# Mutating a nanobody against a Roadblock/LC7 protein

The starting design is a 125-residue nanobody set against a helix and a neighbouring strand of its target, a Roadblock/LC7 family protein from Myxococcota. All structures and outcomes here are computed predictions, not laboratory measurements.

Target: MFKEQIQKVVDALGNGYGGIIMGLDGIAVDSYVRDSGGFDINIVTMEFSFILTQVTKAAETLKIGGLEELVVKAEQLVLVMRMINEQYFLAVALPPDGNLGKCRFLMRLTAPKLLSELI

Starting nanobody: QVQLQESGGGLVQAGGSLRLSCAASGRLDSRWSMGWFRKAPGKEREFVAAIDFADGSTYYADSVKGRFAFSRDNAKNTVYLQMNSLKPEDTAVYYCVAVAERGGSSGYGYADVYWGQGTQVTVSS

Numbering is sequential along each chain, without an antibody scheme. The binder's S33, F37, F47, A50 and V99 surround F105 on the target helix. Its R31 and E101 form salt bridges with the target's E68 and with R82 and R108, respectively, while CDR3 reaches the strand at target M83. Each variant mutates the binder and is compared with the working design, the best so far.

## Variant 1: Y108->N

In CDR3, Y108 rests against the target's N85 and E86. Replacing it with asparagine is predicted to be tolerated, with no real gain, and the working design stays. The smaller side chain touches the same residues, suggesting that this polar patch needs no aromatic ring.

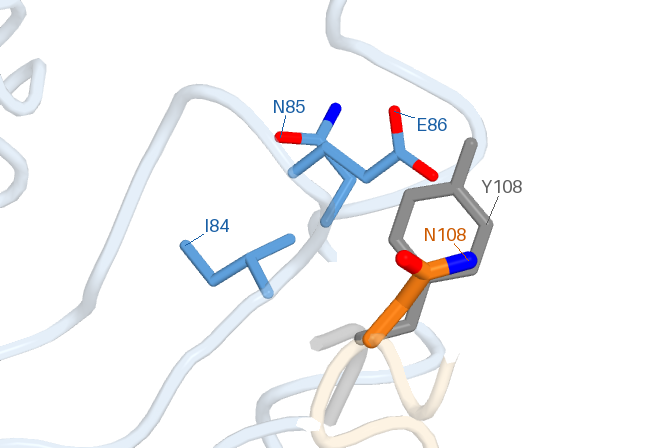
Y108->N beside target I84, N85 and E86, with the old side chain gray, the new one orange and the target blue. Only one of the repeated predictions is pictured each time, with dashes for its possible hydrogen bonds; the discussion ignores those that don't recur across predictions.

## Variant 2: Y59->S/A100->G

Y59 in CDR2 lies against target G101 and K102, and A100 in CDR3 grazes target R108. The pair gives a large predicted gain and becomes the working design.

S59 touches only target G101, and G100 keeps its slight contact. The binder's Y60 gains a backbone hydrogen bond to target N99, and its V97 meets target F105. Trimming side chains may let the nanobody settle closer, though neither mutation can be credited alone.

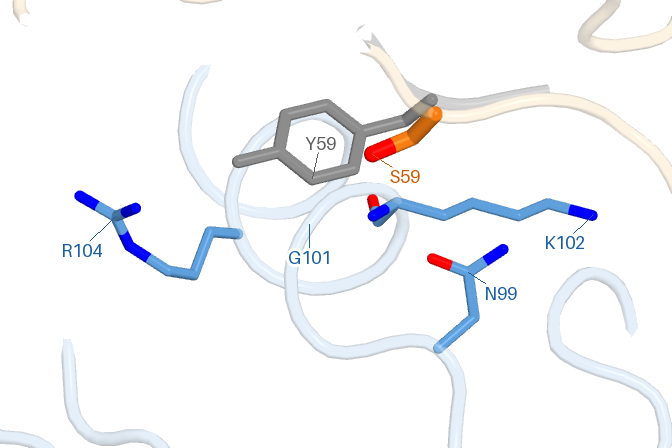
Y59->S near target N99, G101, K102 and R104.

## Variant 3: S59->D

S59, which touches target G101, now becomes aspartate. The variant is inferior by the score and is set aside. D59 reaches target N99 and K102 as well, but forms no salt bridge with the lysine. Partly burying an unpaired charge may cost more than the added contact returns.

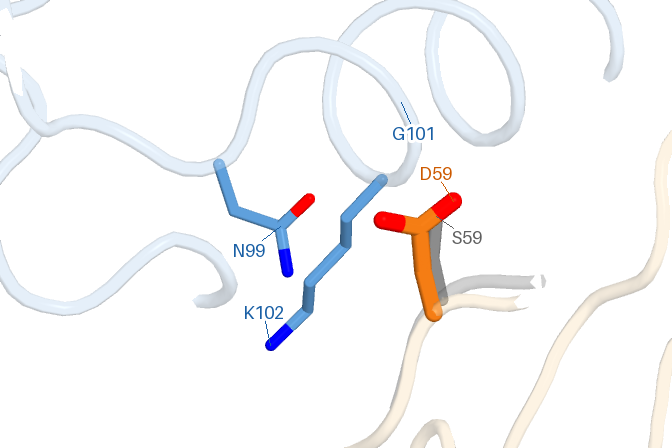
S59->D with target N99, G101 and K102.

## Variant 4: G35->S/G109->H

G35 in CDR1 skims target F105, while G109 in CDR3 lightly touches target M83, I84, P112 and L115. The result is a large predicted loss, and both glycines stay.

S35 presses on F105, and H109 lies against target G66, L67 and M83, hydrogen-bonding to the L67 backbone. However, the binder's V97, V99 and Y108 lose contact with target F105, L109 and L67, respectively. The added bulk seems to displace existing packing.

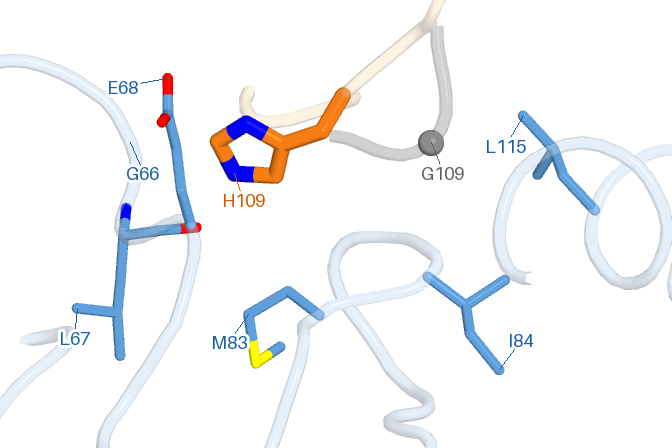
G109->H among target G66, L67, E68, M83, I84 and L115.

## Variant 5: W32->Y/D52->K

W32 in CDR1 brushes target R108, and D52 in CDR2 forms a salt bridge with target R104. This combination is predicted to be severely damaging and is dropped.

Y32 makes the same faint contact, but K52 puts a positive charge beside R104. Repulsion replacing attraction is the likely cause, although Y32 may contribute. A new backbone hydrogen bond between binder V99 and target R108 does not compensate.

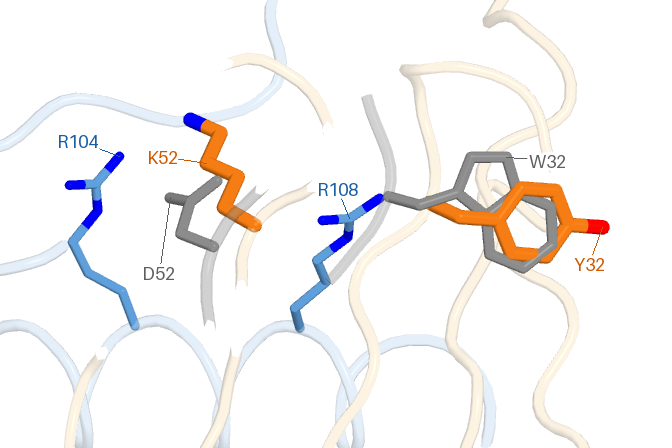
D52->K and W32->Y with target R104 and R108.

## Variant 6: G109->S

G109, with its light contacts around target I84 and P112, is mutated alone. Serine is predicted to be tolerated but no better, so glycine remains. S109 has no lasting partner. Binder A111 gains packing against target P112, while binder Y108 leaves target L67 and M83, changes that may roughly cancel.

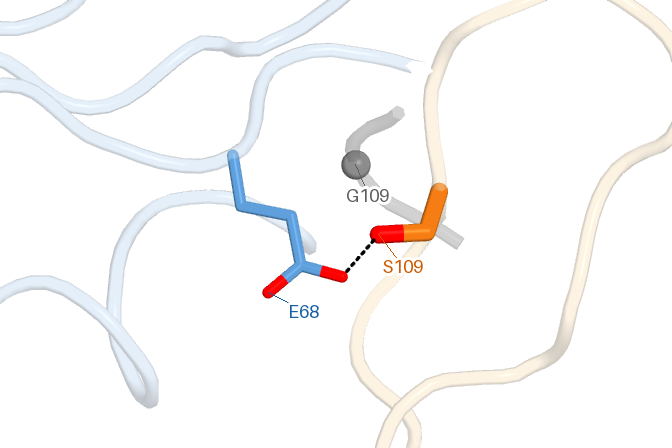
G109->S near target E68, with the old binder overlaid on the new pose.

## Variant 7: G35->R/Y110->R/V113->P

G35 sits at the edge of target F105, while Y110 and V113 in CDR3 cover target L115 and L109, respectively. The variant is far inferior by the score and is discarded.

The model cannot place it reliably, so its contacts are unknown. Plausibly, arginines suit this hydrophobic surface poorly, and proline may distort the base of CDR3.

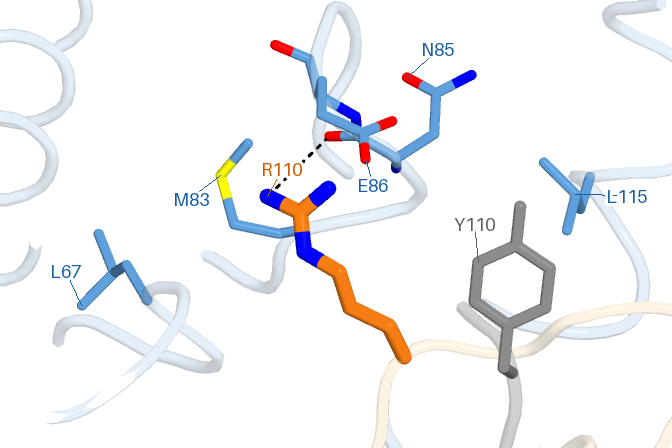
Y110->R with target L67, M83, N85, E86 and L115.

## Variant 8: R31->P/S59->F/A111->Y

R31 in CDR1 pairs with target E68 and makes a backbone hydrogen bond to target R108. S59 touches target G101, and A111 in CDR3 grazes target P112. A large predicted loss leaves the working design unchanged.

No dependable binding arrangement emerges. Proline cannot keep the salt bridge, and the aromatic rings may crowd the helix, but their effects cannot be separated.

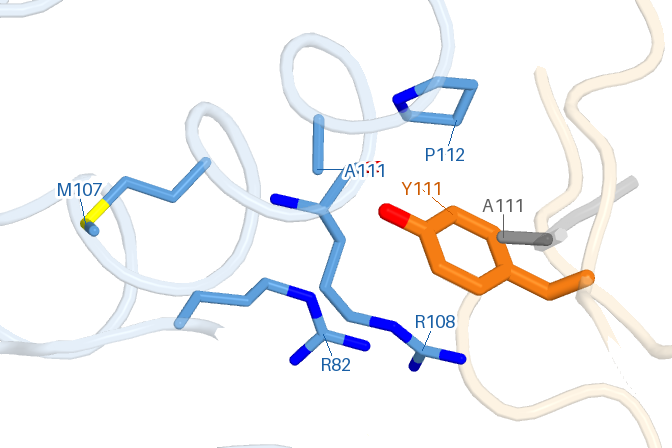
A111->Y near target R82, R108, A111 and P112, with the variant overlaid on the earlier pose.

## Variant 9: G35->K/A50->Q/D52->S

G35 and CDR2's A50 border target F105, and D52 pairs with target R104. These mutations are predicted to be highly damaging and are not kept.

Again the placement is uncertain. Long polar side chains could fill the space F105 occupies, while serine gives up the charge that complements R104.

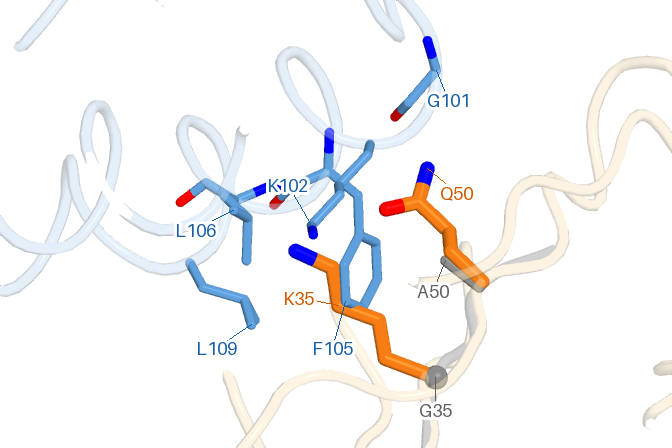
G35->K and A50->Q around target K102, F105, L106 and L109, with the variant overlaid on the earlier pose.

## Variant 10: E101->Y/V113->F

E101 in CDR3 forms salt bridges with target R82 and R108 but also lies against the like-charged target E68. V113 touches target L109. The variant brings a large predicted loss and is abandoned.

With no trustworthy model of the complex, contacts cannot explain the result. Either ring may be too bulky for its site.

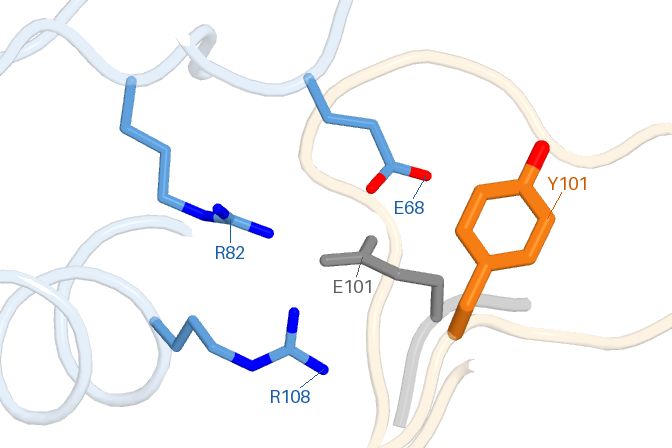
E101->Y beside target E68, R82 and R108.

## Variant 11: S33->Q/S59->Y/Y108->R

S33 in CDR1 touches target F105 and hydrogen-bonds to target R108, and S59 meets target G101. Y108 now spreads over target G66, L67, M83, N85 and E86. The variant is inferior by the score, so the working design stands.

Q33 preserves serine's interactions and Y59 regains target K102, but binder R108 finds no stable partner. The contacts gained in variant 2 disappear, as does that of binder V99 with F105. This fits the idea that tyrosine at 59 holds the surfaces apart, without proving it.

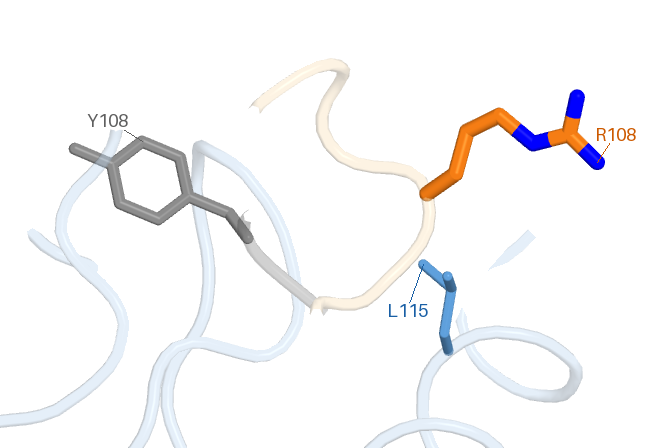
Y108->R near target L115, with the old binder overlaid on the new pose.

## Variant 12: R31->K/E101->N/G107->Y

R31 pairs with target E68, E101 sits among target E68, R82 and R108, and G107 in CDR3 has no consistent contact. Together the mutations are predicted to be advantageous, and they form the new working design.

K31 retains arginine's interactions. N101 trades its salt bridges for hydrogen bonds to target E68 and R108, removing the like-charge pairing. Y107 skims target G65 to L67, while binder Y108 leaves target L67 and M83. A neutral amide may suit this cluster of mixed charges, though the gain belongs to the whole set.

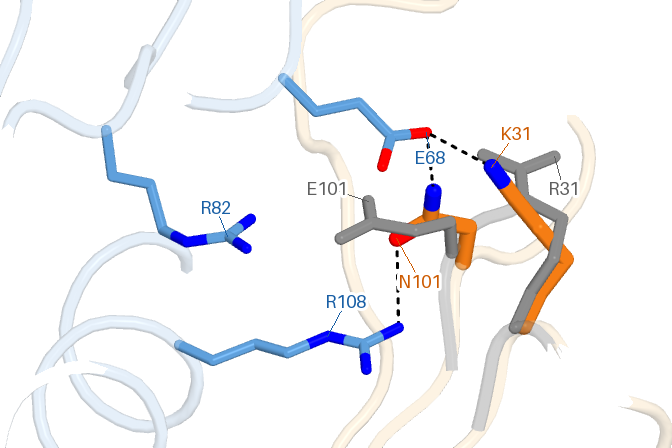
E101->N and R31->K with target E68, R82 and R108.

## Variant 13: K31->D/Y107->F

K31 forms a salt bridge with target E68, and Y107 lightly touches the target's G65 to L67 loop. The outcome is a large predicted loss, and neither mutation is retained.

D31 keeps the backbone hydrogen bond to target R108 but loses the salt bridge, while F107 settles on target G65 and G66. Reversing the charge near E68 is the likelier culprit, though losing the tyrosine hydroxyl may also matter.

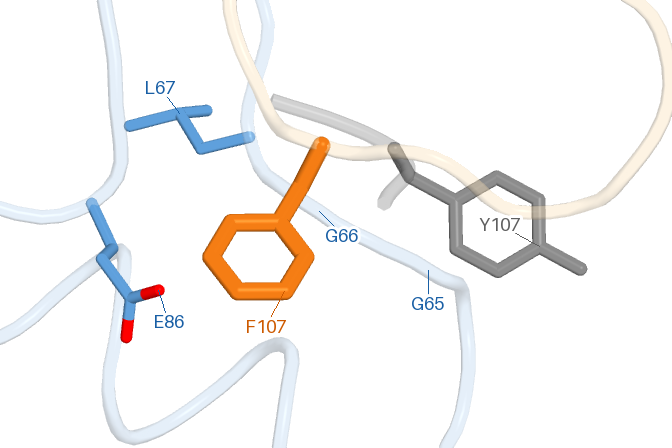
Y107->F with target G65, G66, L67 and E86.

## Variant 14: Y108->S

Y108 now hydrogen-bonds to target E60 and rests on target G66 and E86. The serine variant is superior by the score and becomes the working design.

S108 packs against and hydrogen-bonds to target R82, and its backbone pairs with that of target M83. Binder Y107 takes up target M83, N85 and E86, and binder S106 reaches target E68, although binder F47 leaves target L106. The small side chain apparently lets CDR3 lie along the strand.

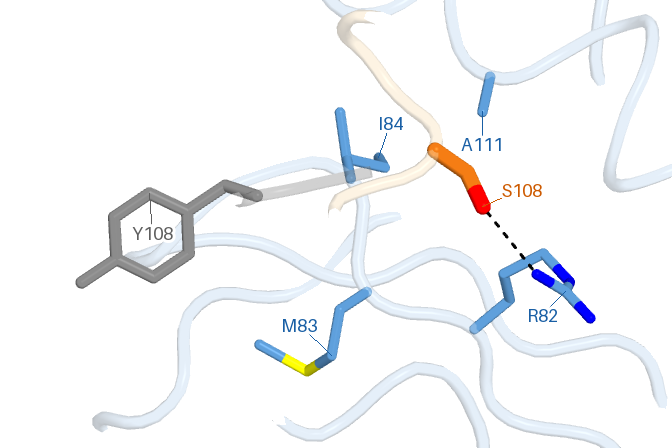
Y108->S beside target R82, M83 and I84, with the old binder overlaid on the new pose.

## Variant 15: G100->Y/Y107->F/S108->R

G100 grazes target R108, Y107 covers target M83, N85 and E86, and S108 holds target R82 and M83. The combination is predicted to be strongly damaging and is rejected.

Y100 and F107 make no persistent contacts, binder R108 only brushes target N85, E86 and L115, and binder S106 leaves target E68. CDR3 appears to lift off the strand, which a new salt bridge between binder D52 and target R108 cannot offset.

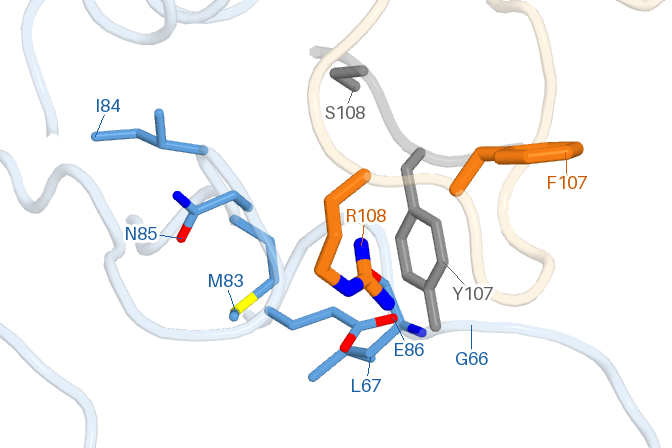
S108->R and Y107->F near target L67, M83, N85 and E86, with the old binder overlaid on the new pose.

## The final design

The best design is variant 14, carrying R31->K/Y59->S/A100->G/E101->N/G107->Y/Y108->S. It is far superior to the start by the score, and its interface is predicted with confidence.

Final nanobody: QVQLQESGGGLVQAGGSLRLSCAASGRLDSKWSMGWFRKAPGKEREFVAAIDFADGSTSYADSVKGRFAFSRDNAKNTVYLQMNSLKPEDTAVYYCVAVGNRGGSSYSGYADVYWGQGTQVTVSS

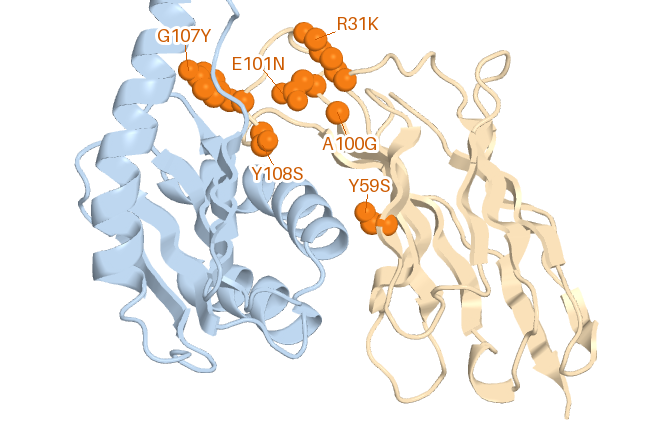
The final complex, with the target pale blue, the binder pale orange and side chains that differ from the start as orange spheres.

## What this target wants

The predictions favor a compact, largely hydrophobic cradle for target F105 and L109, built from the binder's F37, F47, A50, V97, V99 and V113, with Y110 covering target L115. Binder S33 hydrogen-bonds to target R108, and a small, neutral residue at 59 accompanies hydrogen bonds from binder Y60 and D62 to target N99.

Along the strand, they favor serine at binder position 108 and glycine at 109, whose backbones pair with target M83 and I84, with tyrosine alongside at 107. On less direct evidence, they favor a positive residue at 31, an acid at 52, glycine at 100 and a neutral amide at 101, although the salt bridges from 31 and 52 are not evident in the final model.

The changes to avoid are aspartate at 59, charge reversal at 31 or 52, arginine at 108, and added bulk at 35, 50, 59 or 113. Only the first is tested alone, so the others remain inferences from combined mutations.